The surface this antibody covers is made of several beta strands, one side of a helix and the neighbouring loops, with charged side chains set among aromatic and small nonpolar ones. It belongs to PurS, a subunit of bacterial phosphoribosylformylglycinamidine synthase.

Target sequence: MTTQADGAKRWLAQVYVSLKPAVNDPQGLAVRDGLHMLGYDEVDGVRVGKYLTLTLSAPDQATAEARVAAMCEQLLANPVMERYEFQVSEADGEAQPRGEG

Starting antibody Fv: VH: EVQLVQSGAEVKKPGSSVKVSCKASGYSFISRELHWVRQAPGQGLEWIGEINPASGEAKYNQKFKDRATLTVDKSTSTAYMELSSLRSEDTAVYYCARLPFFFPDPKSIVWGQGTLVTVSS VL: DIQMTQSPSSVSASVGDRVTITCKASQSINNYLAWYQQKPGKSPKLLIYKGPGLRSGVPSRFSDSGSGTDFTLTISSLQPEDFATYFCQQDYSDLITFGGGTKVEIK

In silico complex, binder last:
Amino acid sequence: MTTQADGAKRWLAQVYVSLKPAVNDPQGLAVRDGLHMLGYDEVDGVRVGKYLTLTLSAPDQATAEARVAAMCEQLLANPVMERYEFQVSEADGEAQPRGEG
Amino acid sequence: EVQLVQSGAEVKKPGSSVKVSCKASGYSFISRELHWVRQAPGQGLEWIGEINPASGEAKYNQKFKDRATLTVDKSTSTAYMELSSLRSEDTAVYYCARLPFFFPDPKSIVWGQGTLVTVSS
Amino acid sequence: DIQMTQSPSSVSASVGDRVTITCKASQSINNYLAWYQQKPGKSPKLLIYKGPGLRSGVPSRFSDSGSGTDFTLTISSLQPEDFATYFCQQDYSDLITFGGGTKVEIK
Repeated sequence: MTTQADGAKRWLAQVYVSLKPAVNDPQGLAVRDGLHMLGYDEVDGVRVGKYLTLTLSAPDQATAEARVAAMCEQLLANPVMERYEFQVSEADGEAQPRGEG
Repeated sequence: EVQLVQSGAEVKKPGSSVKVSCKASGYSFISRELHWVRQAPGQGLEWIGEINPASGEAKYNQKFKDRATLTVDKSTSTAYMELSSLRSEDTAVYYCARLPFFFPDPKSIVWGQGTLVTVSS
Repeated sequence: DIQMTQSPSSVSASVGDRVTITCKASQSINNYLAWYQQKPGKSPKLLIYKGPGLRSGVPSRFSDSGSGTDFTLTISSLQPEDFATYFCQQDYSDLITFGGGTKVEIK
């Protein structure tokens, strides 16, 4: 496996994935109902989403961002039902070889 | 920190086209959709469409789908709105904007300064 | 498409007055509604995002109420800086729509 390119850096991607507003959220409805049973009647609704943290290697921030966007489009979010947003920041430390196990 | 900076005002003749640019900074350009909205003088806001900068896919208000084209240039973090076959009623201020999202950060909801497009003979 | 009907189209008021603006959606939008303030020659500025998120650092005199289809923005005691045009916007649908706007003018 190719392990590391010269100049590769470590990046942290914080990815937020939510259901589109018009999509039913049975988990959110169940949580709201539970809150109402506990006496929190002021809660009008609950929406449940995903927060993913990724660490990855890339030579610069623009490359890391492009890779994370592709991951979101291909896997991390369902484009029919979900929306996503992410932030990419440089992580401390050097990039790790691929194939770590 | 998040900024959307638009191209300058334009004066156009009926039947021509205009292309307005919107340069984004202070965030990962391809991480969120960007919207285009216009406002005729003294009138309300009218949504033109949105573009996903990561995929390049656009969605349009049906009113504009045959005349509007939304594109992006990822390398310059710049979005473009082109409106063809201009008429006098297209005279408006055109805005690019980032609109509300699931985890709202008020600072991430940002409008460009607007671009006045005047269509006159 | 979801139509947003906003009323009144304008209101003349004095400093200290209570102002109420209404916005009605043609179908339920489950609180996916934003209120904007726009001053002359400026772009709109978010006041309140009612959706699942947090209230934007808005002065306490601004409040919103309602749910489903009927929404209200209230300014409890109008200040000089509040004379502006206000818009509602729904983001329940991928096809964004705005209310027609309400101009709040000095009497």

Every structure and outcome here reflects a computed picture of the interface, not an experiment. Antibody residues are marked HC (heavy chain) or LC (light chain), unmarked residues belong to the target, and numbering is sequential along each chain. Each design is built on and compared with the template, the best design so far. Its substitutions carry forward only if it becomes the new template.

Q: Does HC Ile30Leu leave predicted binding unchanged?

A: No, predicted binding goes up. In CDR-H1, the isoleucine rests against Glu65 and Ala69 of the target helix, whereas leucine lies against Ala66 and Ala69. Moving the side chain's branch point outward probably suits this small nonpolar patch. This design becomes the template.

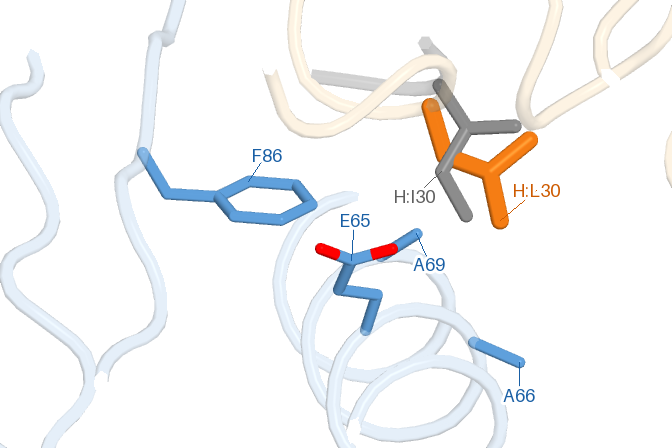
HC Ile30Leu, with the old side chain in gray, the new one in orange, and target Glu65, Ala66, Ala69 and Phe86 in blue. In every panel, a dashed line is a polar contact in that particular model; some don't hold up in repeat predictions, and the text doesn't count them.

Q: Is HC Leu30Ile/Arg98Tyr predicted to bind more strongly than the template?

A: No, more weakly. HC Ile30 keeps the helix alanines but again presses on Glu65. In CDR-H3, HC Arg98 only grazes Glu85, and tyrosine finds no lasting partner, although HC Phe102 gains contact with Arg47. The return to isoleucine, already disfavored on its own, plausibly explains at least part of the decline.

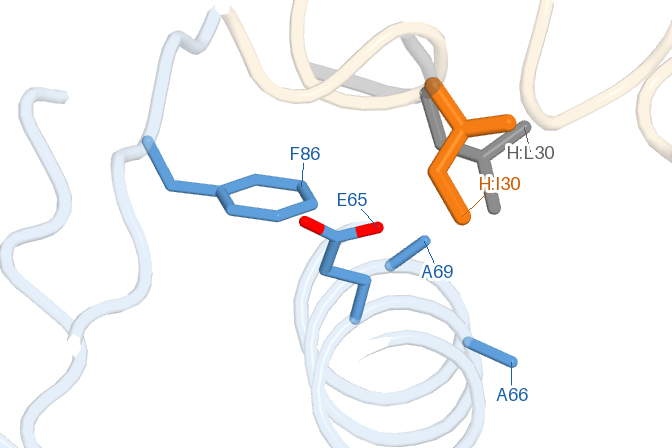
HC Leu30Ile beside target Glu65, Ala66, Ala69 and Phe86.

Q: In the model, does HC Leu30Ile/LC Tyr92Thr tighten or loosen the complex?

A: It loosens it greatly. HC Ile30 again adds Glu65 to its alanine contacts. In CDR-L3, LC Tyr92 covers the loop residues Pro21 and Ala22, which threonine hardly reaches. Aromatic rings stack well on proline, so losing this one probably adds to the cost, despite a new hydrogen bond from LC Asn30 to the Pro21 backbone.

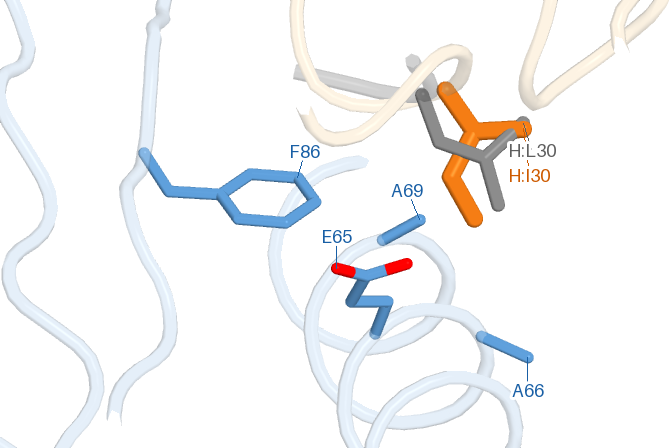
HC Leu30Ile with target Glu65, Ala66, Ala69 and Phe86.

Q: Does HC Ser31Ile leave computed binding unchanged?

A: No, computed binding falls sharply. This CDR-H1 serine sits against Phe86 and hydrogen bonds to its backbone. Isoleucine keeps the contact but loses the bond, suggesting that nonpolar bulk cannot replace a close polar fit to the strand.

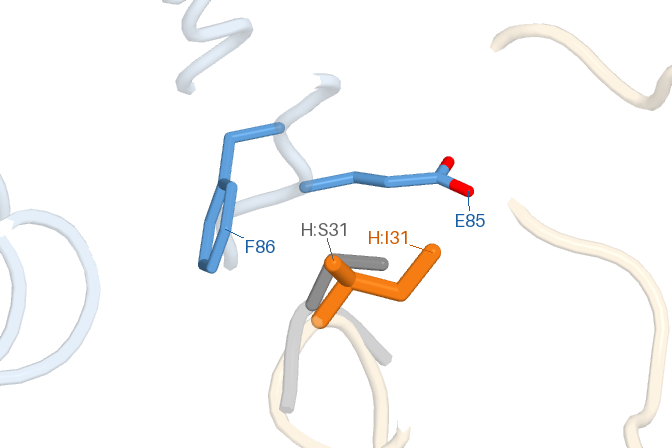
HC Ser31Ile beside target Glu85 and Phe86.

Q: Is HC Leu30Ile/Arg32Lys/Ser55Asp expected to be a stronger binder than the template?

A: No, a far weaker one. HC Ile30 trades the helix alanines for Glu65, while HC Lys32 preserves arginine's salt bridge to Glu85. In CDR-H2, HC Ser55 merely brushes Glu73, and aspartate puts a like charge beside it. The salt bridge from LC Asp94 to Lys20 also disappears. Repulsion and poorer helix packing may both contribute.

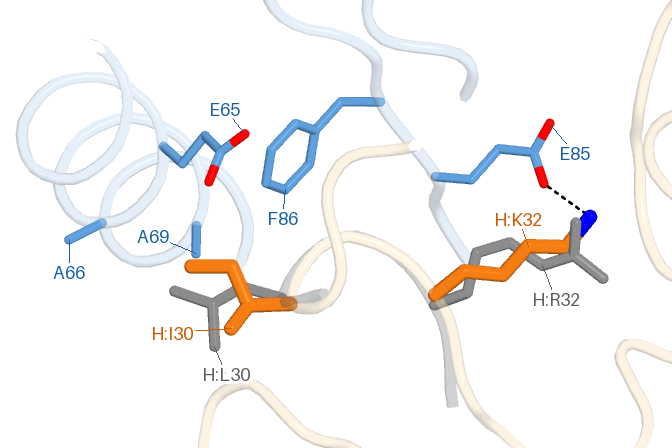
HC Leu30Ile/Arg32Lys with target Glu65, Ala66, Ala69 and Glu85.

Q: Does HC Arg98Asn/Phe101Asp tighten or loosen the modelled complex?

A: Neither; it is about the same, so the template stays. HC Phe101 lies along Arg83, Tyr84 and Glu85. Aspartate gives up Tyr84 and brings its charge near Glu85, but forms a salt bridge with Arg83. HC Asn98 loses arginine's faint contact with Glu85, and LC Asp94 parts from Lys20. The new charge pair may offset these losses.

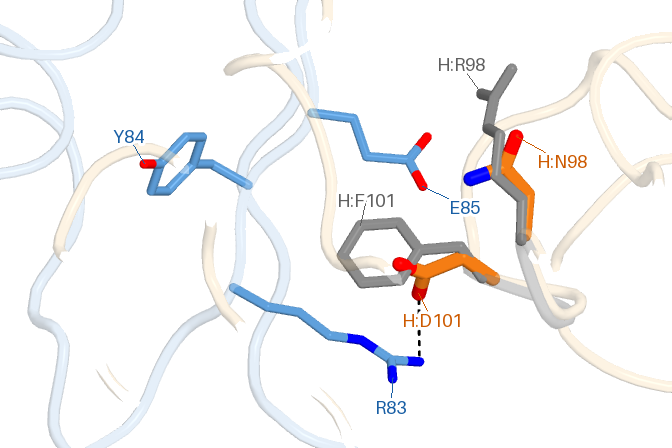
HC Arg98Asn/Phe101Asp beside target Arg83, Tyr84 and Glu85.

Q: Does HC Ser31Val leave predicted binding where it is?

A: No, predicted binding drops steeply. Like isoleucine, valine touches Phe86 without serine's hydrogen bond to the backbone. Even this smaller branched side chain seems to spoil the close approach to the strand.

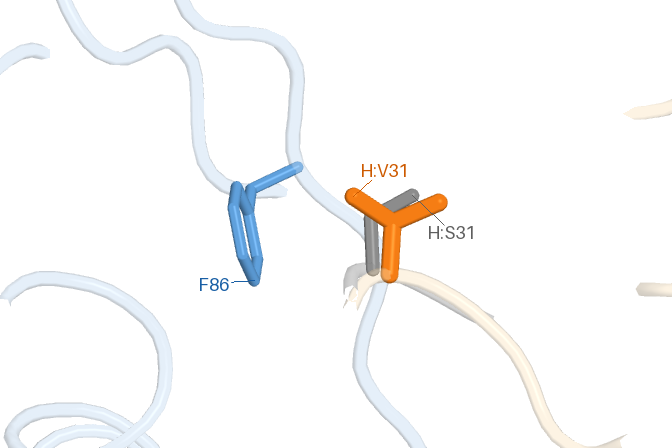
HC Ser31Val beside target Phe86.

Q: Is HC Asn52Leu/HC Phe101Trp/LC Tyr32Trp a stronger predicted binder than the template?

A: Yes, stronger. HC Leu52 exchanges asparagine's hydrogen bond to Glu73 for packing against Tyr84. HC Trp101 keeps phenylalanine's contacts with Arg83, Tyr84 and Glu85 and adds a hydrogen bond to Glu85, which its ring NH is suited to donate. In CDR-L1, LC Trp32 stays on Pro21 but loses tyrosine's hydrogen bond to Arg47. No single substitution can be credited, and all three enter the template.

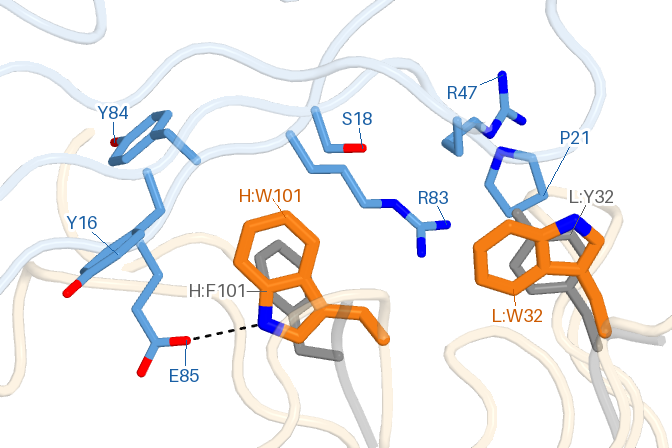
HC Phe101Trp/LC Tyr32Trp with target Pro21, Arg47, Arg83, Tyr84 and Glu85.

Q: In the model, does HC Leu52Arg/Ser108Arg tighten or loosen the complex?

A: It tightens it. HC Arg52 gives up leucine's contact with Tyr84, forms a salt bridge with Glu73 and leans on Pro79. In CDR-H3, HC Ser108 has no stable partner, whereas arginine reaches Glu85 for a salt bridge and lies against Gln87. Long, positive side chains appear to suit these acidic sites, though their separate shares are unknown. Both join the template.

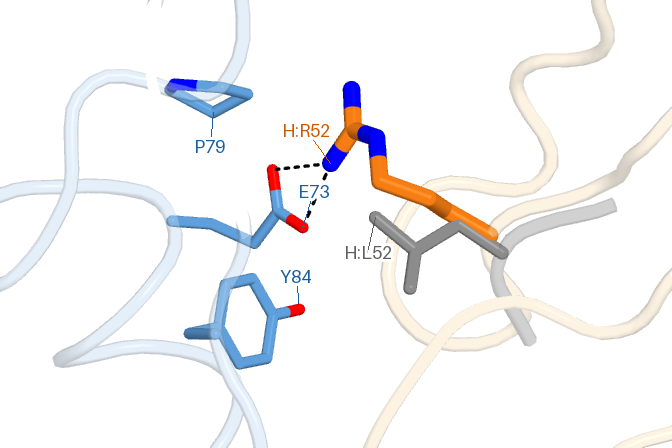
HC Leu52Arg beside target Glu73, Pro79 and Tyr84.

Q: Does HC Ser31Thr/Phe103Ser/Arg108Gln leave modelled binding unchanged?

A: No, modelled binding goes down. HC Thr31 still hydrogen bonds to the Phe86 backbone, though serine's bond in this template runs from backbone to backbone. HC Phe103 covers Tyr16, Val17, Ser18 and Gly49, while its replacement only skims Glu85. HC Gln108 holds neither Glu85 nor Gln87. Nearby, HC Trp101 loses its Tyr16 contact and its bond to Glu85, and HC Phe102 shifts from Arg47 to Tyr16. A poorer CDR-H3 fit is a likely cause.

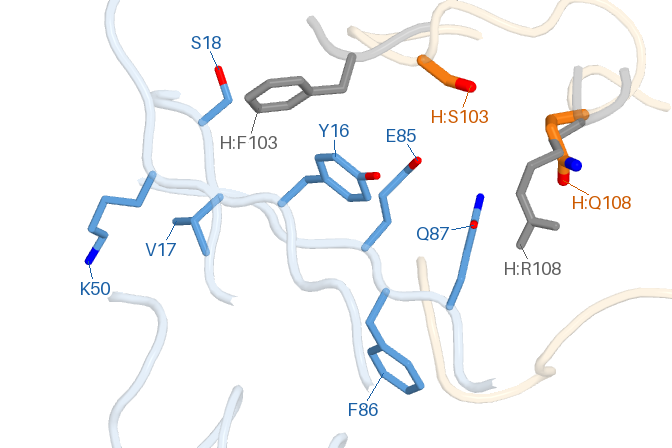
HC Phe103Ser/Arg108Gln with target Tyr16, Val17, Ser18, Glu85 and Gln87.

Q: Is HC Leu30Ile/Arg52Asn/Trp101Phe predicted to bind more strongly than the template?

A: No, much more weakly. Each substitution restores a starting residue. HC Ile30 swaps Ala69 for Glu65, HC Asn52 leaves Pro79 and offers Glu73 a hydrogen bond in place of a salt bridge, and HC Phe101 lacks the Tyr16 contact and the bond to Glu85. LC Tyr92 also loses its backbone bond to Ala22. These losses probably add up.

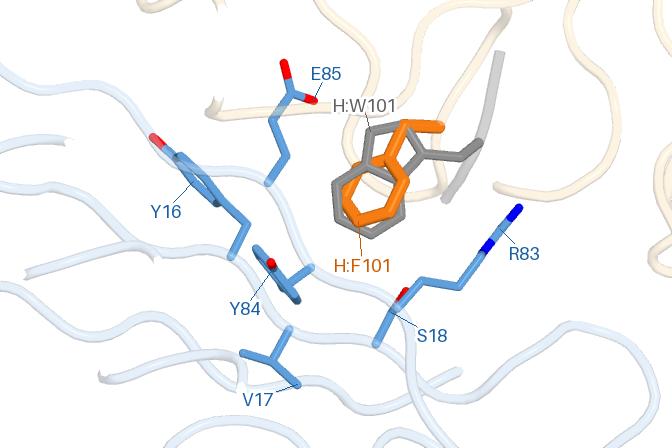
HC Trp101Phe beside target Tyr16, Arg83, Tyr84 and Glu85.

Q: Does HC Ala54Trp/Trp101Met/Phe103Trp tighten or loosen the computed complex?

A: It loosens it considerably. HC Ala54 touches only Glu73, and tryptophan adds Ala69, Ala70 and a hydrogen bond to the Ala66 backbone. However, HC Met101 retains only Arg83, HC Trp103 retains only Tyr16, and HC Arg108 comes off Gln87. Extra contact with the helix apparently cannot repay what is lost on the strands.

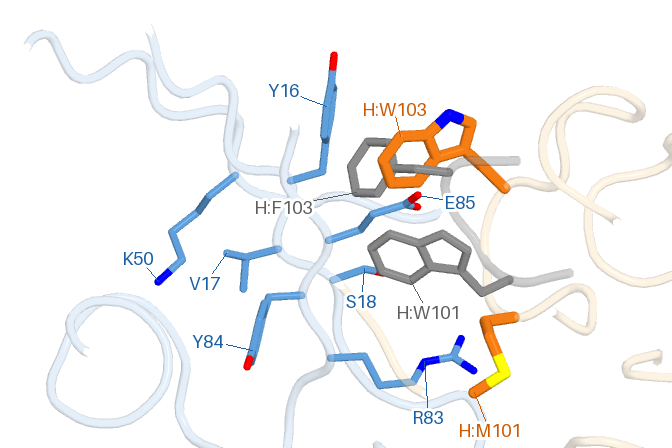
HC Trp101Met/Phe103Trp with target Tyr16, Val17, Ser18, Arg83, Tyr84 and Glu85.

Q: Does HC Arg108Gly/LC Trp32Tyr/LC Tyr92Thr leave predicted binding unchanged?

A: No, predicted binding declines. Glycine removes the contacts of HC Arg108 with Glu85 and Gln87. LC Thr92 keeps the backbone bond to Ala22 but not the ring's packing on the loop. LC Tyr32 holds Pro21 and adds Arg47, and HC Arg52 picks up Tyr84, but these gains seem too small to compensate.

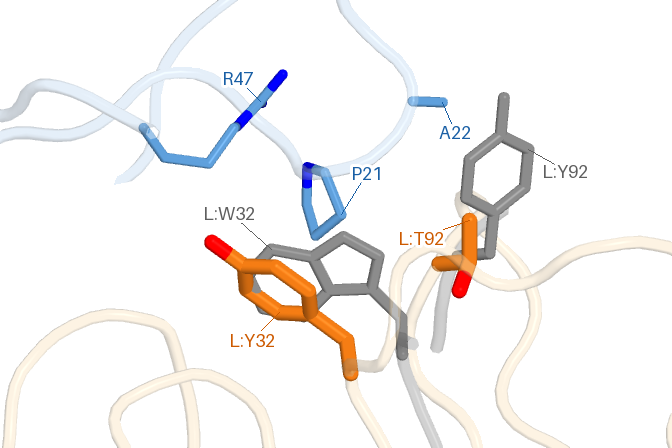
LC Trp32Tyr/Tyr92Thr beside target Pro21, Ala22 and Arg47.

Q: Is HC Trp101Phe/HC Arg108Gly/LC Tyr92Thr expected to be a stronger binder than the template?

A: No, a far weaker one. HC Gly108 and LC Thr92 shed the same contacts as before, and HC Phe101 also gives up Tyr16 and the hydrogen bond to Glu85. The preceding design shares the glycine and threonine yet suffers less, suggesting that tryptophan matters more at HC 101 than at LC 32.

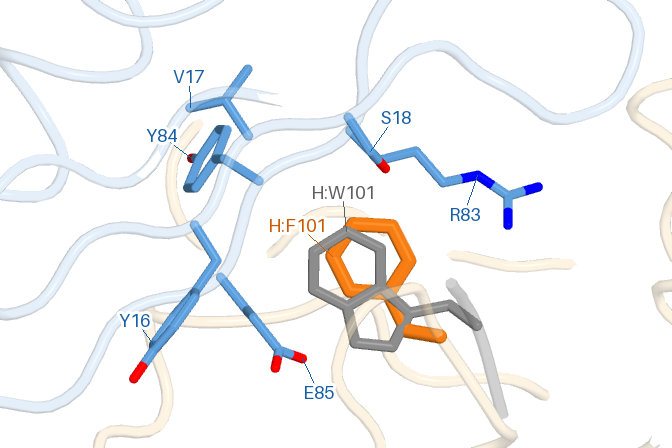
HC Trp101Phe with target Tyr16, Arg83, Tyr84 and Glu85.

Q: In the model, does HC Arg52Leu/HC Arg108Phe/LC Tyr92Thr tighten or loosen the complex?

A: It loosens it greatly. HC Leu52 rests on Tyr84 instead of Glu73 and Pro79, HC Phe108 loses Glu85 and scarcely meets Gln87, and LC Thr92 only grazes Pro21. HC Trp101 and HC Phe102 lose contacts too. Nonpolar side chains seem poor replacements for the salt bridges, although the missing tyrosine may share the blame.

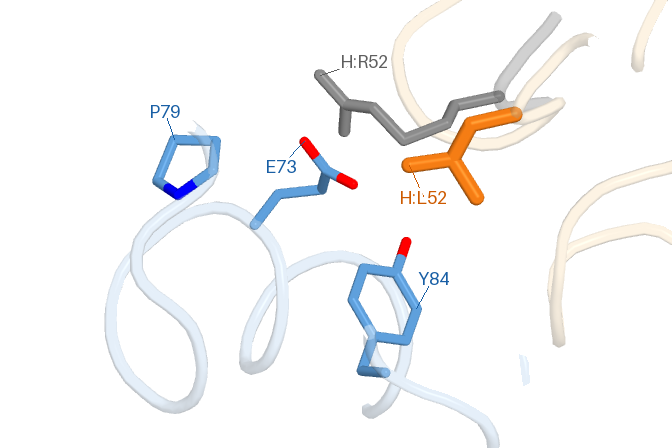
HC Arg52Leu beside target Glu73, Pro79 and Tyr84.

The best design overall carries HC Ile30Leu/Asn52Arg/Phe101Trp/Ser108Arg and LC Tyr32Trp. It is predicted to bind far better than the starting antibody, and its interface is modelled with confidence.

Final sequence: VH: EVQLVQSGAEVKKPGSSVKVSCKASGYSFLSRELHWVRQAPGQGLEWIGEIRPASGEAKYNQKFKDRATLTVDKSTSTAYMELSSLRSEDTAVYYCARLPWFFPDPKRIVWGQGTLVTVSS VL: DIQMTQSPSSVSASVGDRVTITCKASQSINNWLAWYQQKPGKSPKLLIYKGPGLRSGVPSRFSDSGSGTDFTLTISSLQPEDFATYFCQQDYSDLITFGGGTKVEIK

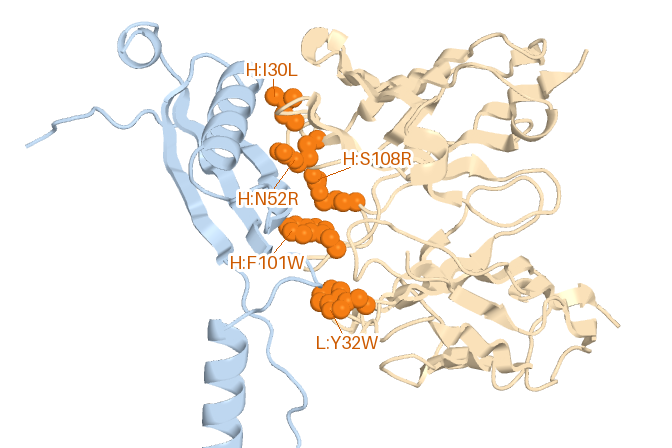
The final complex, with the target in pale blue, the antibody in pale orange and the side chains that differ from the start as orange spheres.

Against this target, the predictions favor aromatic packing flanked by positive charge. Tryptophan at HC 101 spans Tyr16 and Arg83 to Glu85, phenylalanine at HC 103 covers Tyr16 to Ser18, and tyrosine at LC 92 lies over Pro21 and Ala22. Arginines at HC 52 and HC 108 pair with Glu73 and Glu85, respectively, and HC Arg32 also engages Glu85. These preferences are inferred from combined substitutions. The most direct evidence favors leucine at HC 30, against the helix alanines, and serine at HC 31, close to the Phe86 backbone.

The predictions disfavor isoleucine at HC 30 and, strongly, isoleucine or valine at HC 31. Less certainly, they argue against placing an acid beside Glu73, removing the arginines at HC 52 and HC 108, or replacing the rings at HC 103 and LC 92 with small polar side chains.